Scientist: The binder is meant to cover a stretch of helices, strands and loops on a type III secretion system chaperone from Hydrogenophaga.

The target, possibly a single domain of that protein, reads: MFRFATHDPRRHLVDWLAAMRCAWYPVALDVALNPSQDPGSLLAAQCKVGTETVLLQHDLENRPDHARVVCVLGPLPGPDPLPMLLSLLQGNLLIALRGRGAVLGLEAGADAVCLTDELCLAEGAEAAFRVRLRHLASQAERWRRGLLFPEAWS

The starting design, a 67-residue minibinder, reads: SSEKEKEKEELIEIMEENIKIANQIIKELDKSSKNNDDNSEYKKELKEVLKEKLKEFKEILLELKSQ

This is the structural model for those sequences.
Amino acid sequence: MFRFATHDPRRHLVDWLAAMRCAWYPVALDVALNPSQDPGSLLAAQCKVGTETVLLQHDLENRPDHARVVCVLGPLPGPDPLPMLLSLLQGNLLIALRGRGAVLGLEAGADAVCLTDELCLAEGAEAAFRVRLRHLASQAERWRRGLLFPEAWS
Amino acid sequence: SSEKEKEKEELIEIMEENIKIANQIIKELDKSSKNNDDNSEYKKELKEVLKEKLKEFKEILLELKSQ
Repeated sequence: MFRFATHDPRRHLVDWLAAMRCAWYPVALDVALNPSQDPGSLLAAQCKVGTETVLLQHDLENRPDHARVVCVLGPLPGPDPLPMLLSLLQGNLLIALRGRGAVLGLEAGADAVCLTDELCLAEGAEAAFRVRLRHLASQAERWRRGLLFPEAWS
Repeated sequence: SSEKEKEKEELIEIMEENIKIANQIIKELDKSSKNNDDNSEYKKELKEVLKEKLKEFKEILLELKSQ
């Protein structure tokens, strides 16, 4: 009876972030373990993955089966954002050609450049969740170092 | 088949983000044009190219979603 899997994606997210504590810094785990219990259906958490800070969002009401994950790459350049914005278009086309899954974008308010992905929270998806999260952080590090945008970050 | 569906969904997401980015570029070009700088002709040309690319992105997006 109690052996049947329960479909509780919110619980999966919390449990998986807790389980990653030993491999990652406790600060990110402490944020994940103390989610706001009253933001309605929306949960936000923050984790450190290698050198990268990853924001996780779970919308239980509208997108219950996936967590949206975001790495902020940096601010949009103040005086002239056009070269960066054009580089984002080119970067996304390169990502599409190679099938990487993560997406370059602008965070709400268009003040920050970010790298985003959607991670499955289904029963049994923990290994894939970990792999994609590490891949996102690795890609974010490469973009930040200018390996994919050398002109935009110099 | 399942591999193809994932690739389609990823391409949809990329096209949706590129539409947002292209719209932001157009907004930035509109702000610069109001400033009457020396590059106004170049910026008008770029804006028209981006409007054409936006149309292409939206058409590709509709085709992908109809599959």

Colleague: Every structure and binding outcome here is computed, not measured. Each variant is compared with the parent, the best design so far.

Scientist: Is complex formation favoured or disfavoured by p.Glu17Asp, in the binder's first helix?

Colleague: Disfavoured, in the prediction. Aspartate keeps the charge on a shorter side chain, but neither design is placed reliably on the target, so contacts can't explain why. Glu17 stays.

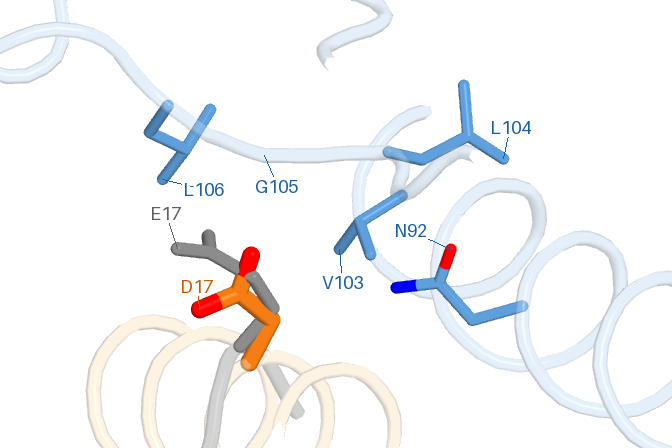
Close-up of p.Glu17Asp near target Asn92 and Val103 to Leu106, with the old side chain gray, the new one orange and target residues blue. Dashes in these pictures mark polar contacts in a single prediction; some don't hold up in repeat predictions, and the text doesn't count them.

Scientist: What happens to affinity with p.Glu10Phe, in the same helix?

Colleague: Predicted affinity rises sharply. The previously unplaced binder now settles, with Phe10 against target Ile95, Gly99, Arg100 and Val103. The ring probably anchors it by covering nonpolar surface that suits a carboxylate poorly. This becomes the parent.

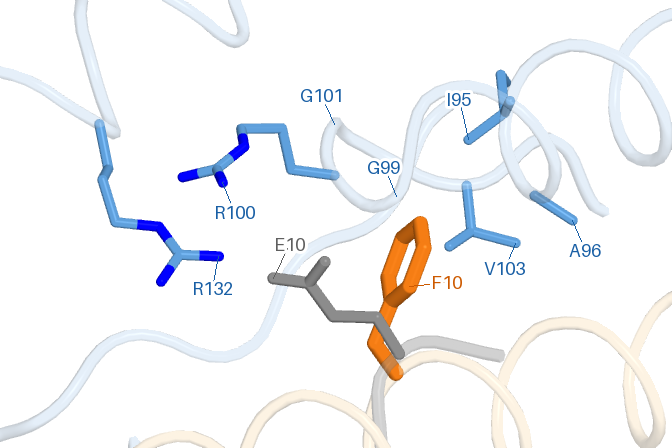
Position 10 in p.Glu10Phe, with target Ile95, Gly99, Arg100 and Val103.

Scientist: Is binding impaired by p.Leu46Val + p.Phe57Ile, in the second helix?

Colleague: Yes, the models have it impaired. Binder Leu46 grazes target Leu82 and Leu86, and Phe57 rests on Leu89; neither smaller replacement keeps a steady contact. In the first helix, Glu17, Ile25 and Leu29 lose target contacts too. Lost hydrophobic bulk may be responsible, but neither substitution can be singled out.

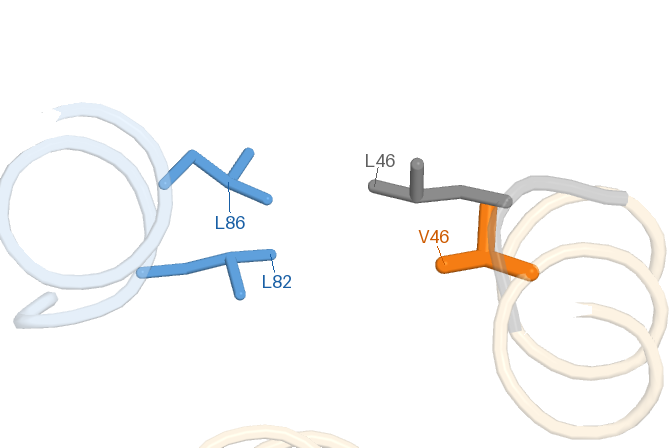
The p.Leu46Val substitution, with target Leu82 and Leu86.

Scientist: Tell me whether p.Ile21Val + p.Ile25Leu, in the first helix, gains or loses affinity.

Colleague: It loses a great deal of predicted affinity. The parent's Ile21 nestles among target Leu85, Leu88, Leu89 and Leu106, while Ile25 meets Leu82, Leu85 and Leu86. The variant has no dependable placement. Both new residues are hydrophobic, so shape may matter, though their effects can't be separated here.

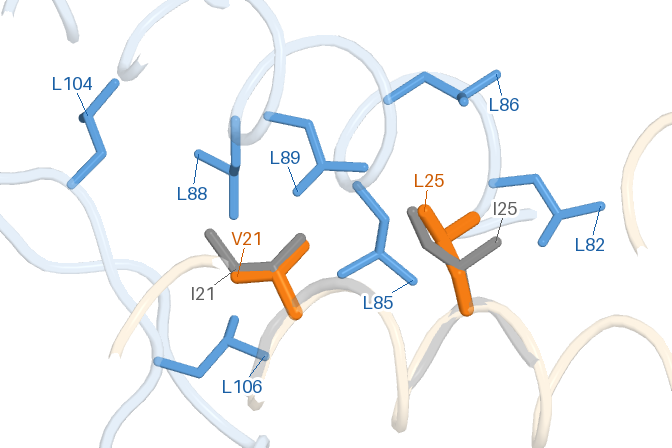
The p.Ile21Val + p.Ile25Leu pair, with target Leu82, Leu85, Leu86, Leu88, Leu89 and Leu106.

Scientist: Would p.Asn18Asp, also in the first helix, bind less well than the parent?

Colleague: Yes, it's expected to bind less well. Both side chains touch target Leu89 and hydrogen-bond to Asn92, so the contacts don't explain it. Perhaps a charge is costly beside leucine. Asn18 stays.

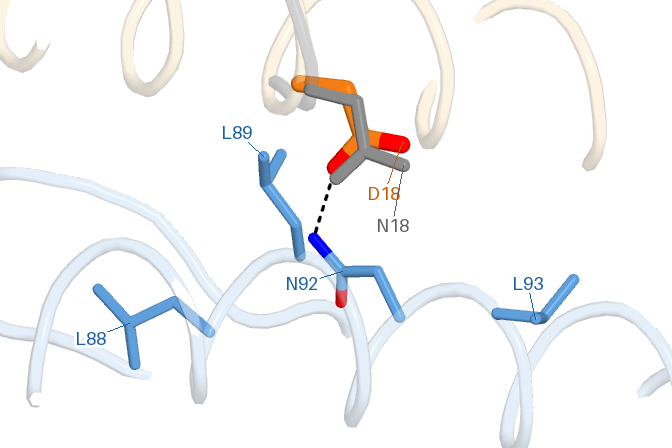
Position 18 in p.Asn18Asp, with target Leu89 and Asn92.

Scientist: Sort p.Ile25Lys into a bin: stronger binder, weaker binder or no change.

Colleague: A much weaker binder, as modelled. Isoleucine's contacts with target Leu82, Leu85 and Leu86 give way to an uncertain pose. Those leucines offer nothing to compensate a buried positive charge, which is the likely trouble.

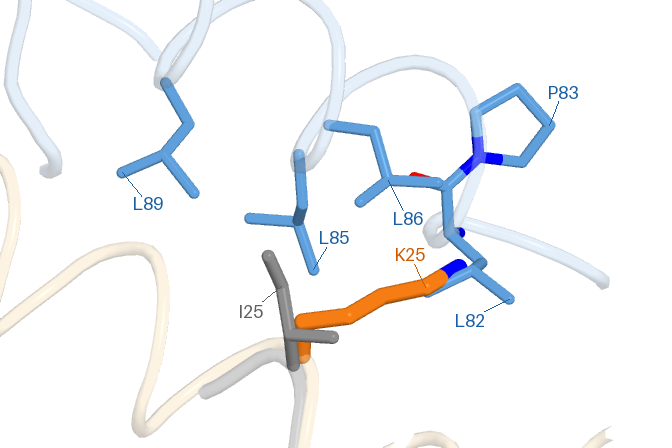
The p.Ile25Lys variant laid onto the parent's pose, with target Leu82, Leu85 and Leu86.

Scientist: Does p.Glu9Arg + p.Glu28Tyr, toward opposite ends of the first helix, favour or disfavour the complex?

Colleague: It favours it, by prediction. Glu9 has no lasting contact, whereas Arg9 forms a salt bridge with target Glu118, despite the like charge of target Arg63 nearby. Glu28 lies against target Pro81; Tyr28 keeps that, reaches Leu82 and hydrogen-bonds to Asp80. Elsewhere, Phe10 gains target Ala96, while Glu17 loses Gly105, and Ile25 and Leu29 lose Leu82. Either substitution could be helping, and both enter the parent.

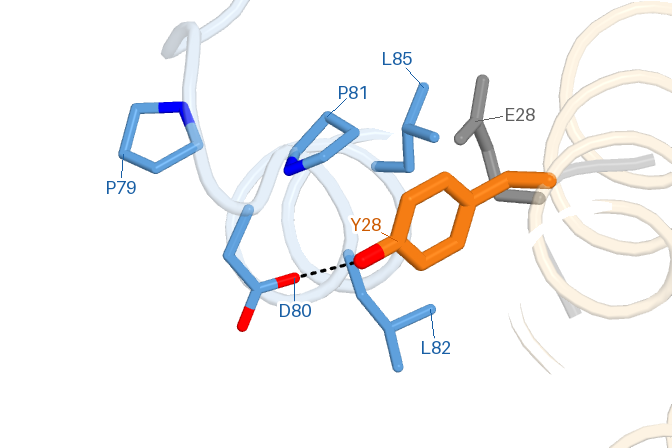
The p.Glu28Tyr substitution, with target Asp80, Pro81 and Leu82.

Scientist: How does affinity respond to the reversion p.Phe10Glu?

Colleague: Computed affinity falls steeply. Glu10 touches target Gly101 and forms a salt bridge with Arg132, but the ring's contacts with Ile95, Ala96, Gly99 and Arg100 vanish. Binder Glu17 gains a hydrogen bond to the backbone of target Leu106, while Gln24 loses Leu85. The new polar contacts apparently can't replace the ring, so Phe10 stays.

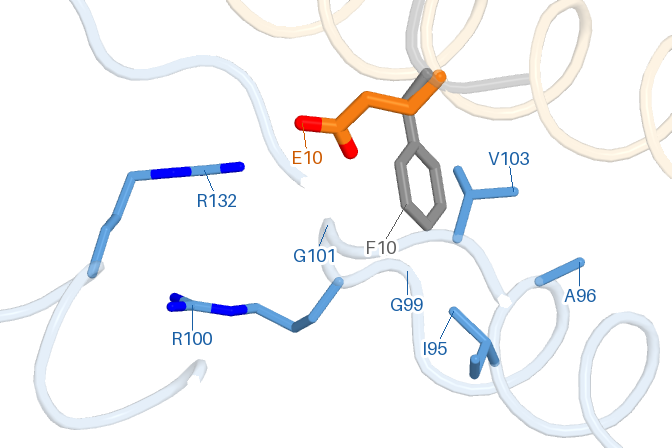
Position 10 in p.Phe10Glu, with target Ile95, Ala96, Gly101 and Arg132.

Scientist: Does p.Ile21Val alone impair binding?

Colleague: Yes, predicted binding is impaired. Valine still meets target Leu85, Leu88, Leu89 and Leu106, so no lost partner accounts for it. Being one carbon smaller, it may fill the space less snugly.

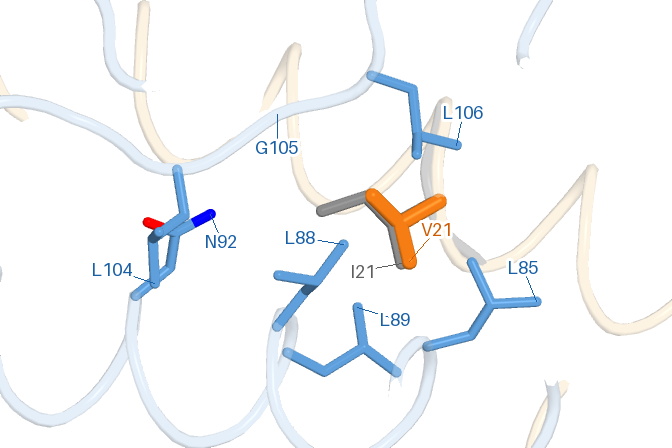
The p.Ile21Val substitution among target Leu85, Leu88, Leu89 and Leu106.

Scientist: And does p.Ile21Met gain or lose affinity?

Colleague: It loses heavily in the models. Methionine keeps target Leu88 and Leu106 but misses Leu85 and Leu89. Binder Phe10 also parts from target Ala96, and Asn18 from its snug contact with Asn92. A flexible, unbranched chain seems a poor match for the space isoleucine fills.

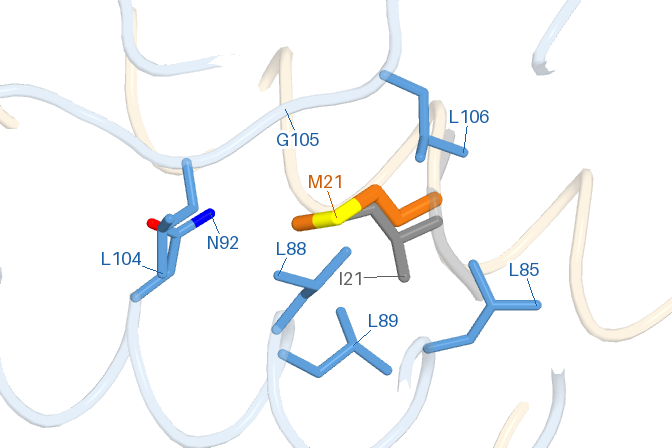
The p.Ile21Met substitution among target Leu85, Leu88, Leu89 and Leu106.

Scientist: Would p.Ile25Arg + p.Leu50Val, one in each helix, bind less well than the parent?

Colleague: Yes, far less well, the predictions say. The parent's Ile25 lies against target Leu85, Leu86 and Leu89, and Leu50 only brushes Leu89. The variant can't be placed with confidence. The lysine result makes a charge at position 25 the suspect, but valine may contribute.

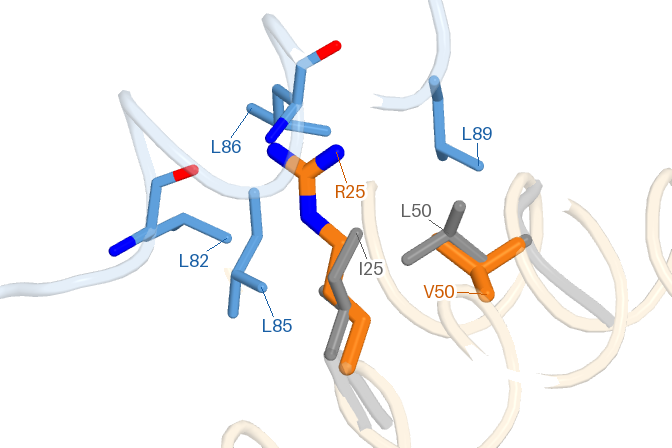
The p.Ile25Arg + p.Leu50Val variant laid onto the parent's pose, with target Leu85, Leu86 and Leu89.

Scientist: Where does p.Glu17Lys + p.Ile25Leu belong: stronger, weaker or no change?

Colleague: Essentially no predicted change. Lys17 keeps glutamate's contact with target Val103, adds Gly105 and forms a salt bridge with Glu107, but approaches the positive Arg68. Leu25 retains isoleucine's partners and adds Leu82. Each substitution may be tolerated, or their effects may cancel. Neither is kept.

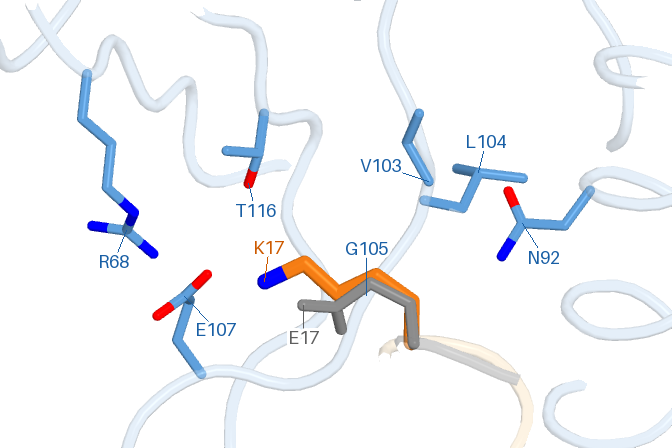
The p.Glu17Lys substitution, with target Arg68, Val103, Gly105 and Glu107.

Scientist: Is complex formation favoured or disfavoured by p.Ile21Arg?

Colleague: Strongly disfavoured, computationally, and the pose becomes unreliable. A long, charged side chain presumably can't take isoleucine's place among target Leu85, Leu88, Leu89 and Leu106. Ile21 stays.

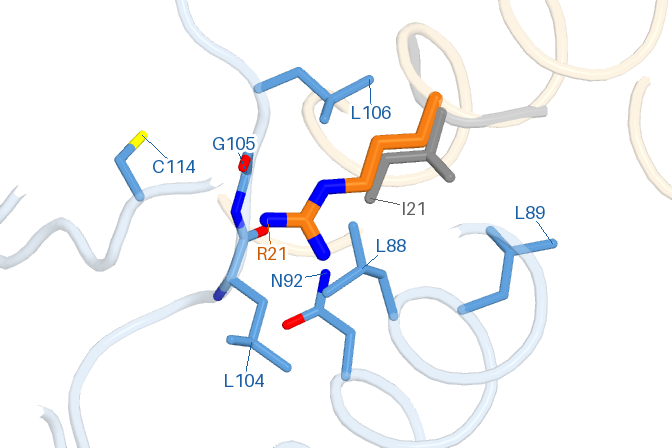
The p.Ile21Arg variant laid onto the parent's pose, with target Leu88, Leu89 and Leu106.

Scientist: What happens to affinity when p.Tyr28Ala is introduced?

Colleague: Modelled affinity falls. Alanine just skims target Pro81, giving up the hydrogen bond to Asp80 and the contact with Leu82. Binder Leu46 also leaves Leu82, although Ile25 picks it up. This suggests that tyrosine contributes, through its ring, its hydrogen bond or both, and it stays.

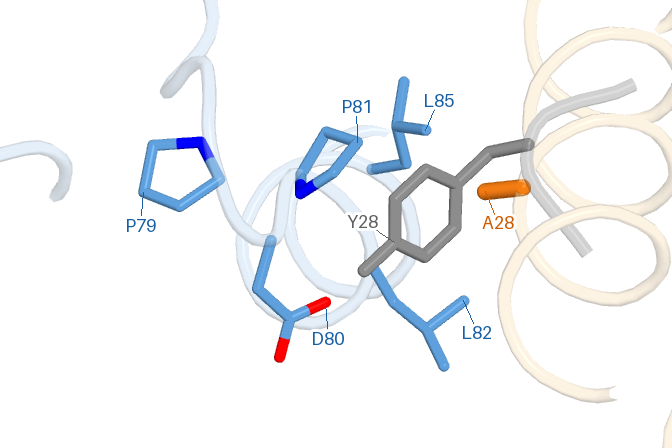
Position 28 in p.Tyr28Ala, with target Asp80, Pro81 and Leu82.

Scientist: Is binding impaired by p.Ile14Lys, in the first helix?

Colleague: Yes, severely, in the prediction. The parent's Ile14 sits against target Asn92, Ile95, Ala96 and Val103; with lysine, no convincing pose emerges. That largely nonpolar patch probably can't accommodate the charge, so Ile14 stays.

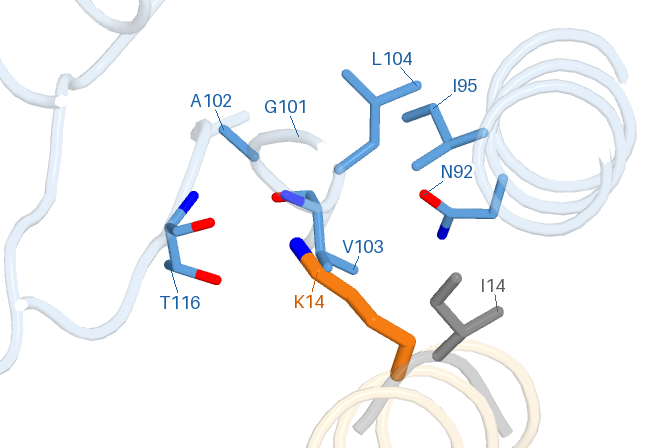
The p.Ile14Lys variant laid onto the parent's pose, with target Asn92, Ile95 and Val103.

Scientist: Tell me whether its neighbour p.Glu13Arg gains or loses affinity.

Colleague: It gains predicted affinity. Glu13 makes only glancing contact with target Val103 and Glu118. Arg13 lies along Glu118 and forms a salt bridge with Asp117, which plausibly outweighs the nearness of target Arg132. Binder Phe10 and Glu17 gain target Gly101 and Gly105 respectively, while Asn18 sits less closely against Asn92. Arg13 is kept.

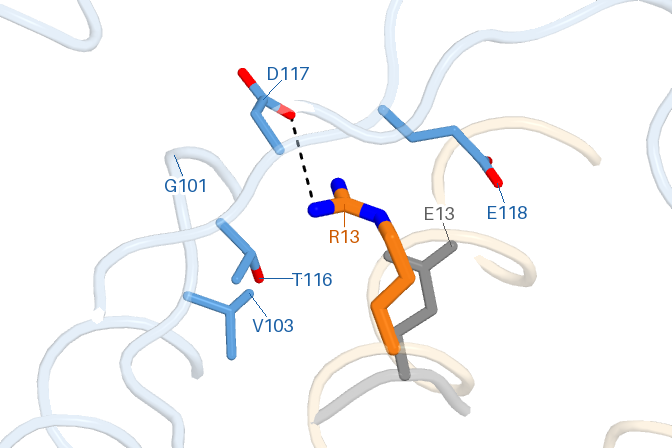
Position 13 in p.Glu13Arg, with target Val103, Asp117 and Glu118.

Scientist: Which design comes out best overall?

Colleague: The one carrying p.Glu9Arg + p.Glu10Phe + p.Glu13Arg + p.Glu28Tyr. It has a confidently modelled interface and is predicted to bind far better than the start.

Its sequence is: SSEKEKEKRFLIRIMEENIKIANQIIKYLDKSSKNNDDNSEYKKELKEVLKEKLKEFKEILLELKSQ

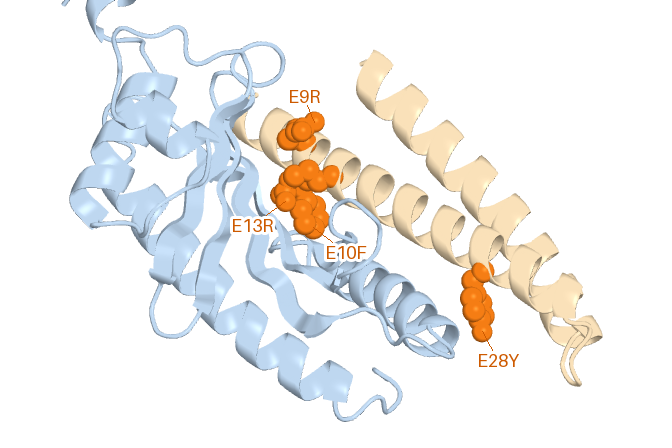
The whole final complex, target pale blue and binder pale orange, with side chains that differ from the start as orange spheres.

Scientist: So what does this target want from a binder?

Colleague: The predictions favour a helix with a hydrophobic face and matching polar edges. On the binder, they favour phenylalanine at position 10, over target Ile95, Ala96 and the adjoining loop, and isoleucine at 14, against Ala96 and Val103. Among the target's leucines, position 21 does best with isoleucine, while 25 takes isoleucine or possibly leucine.

At the edges, they favour Tyr28 beside target Asp80, Pro81 and Leu82, a neutral Asn18 facing Asn92, and Arg13 by the acidic Asp117 and Glu118. Binder Arg9 also pairs with Glu118, though its own benefit isn't isolated, and Glu17 ends up paired with target Arg68.

They argue against glutamate at 10, positive charge at 14, 21 or 25, valine or methionine at 21, aspartate at 17 or 18, alanine at 28, and shrinking the second helix's Leu46 and Phe57 together.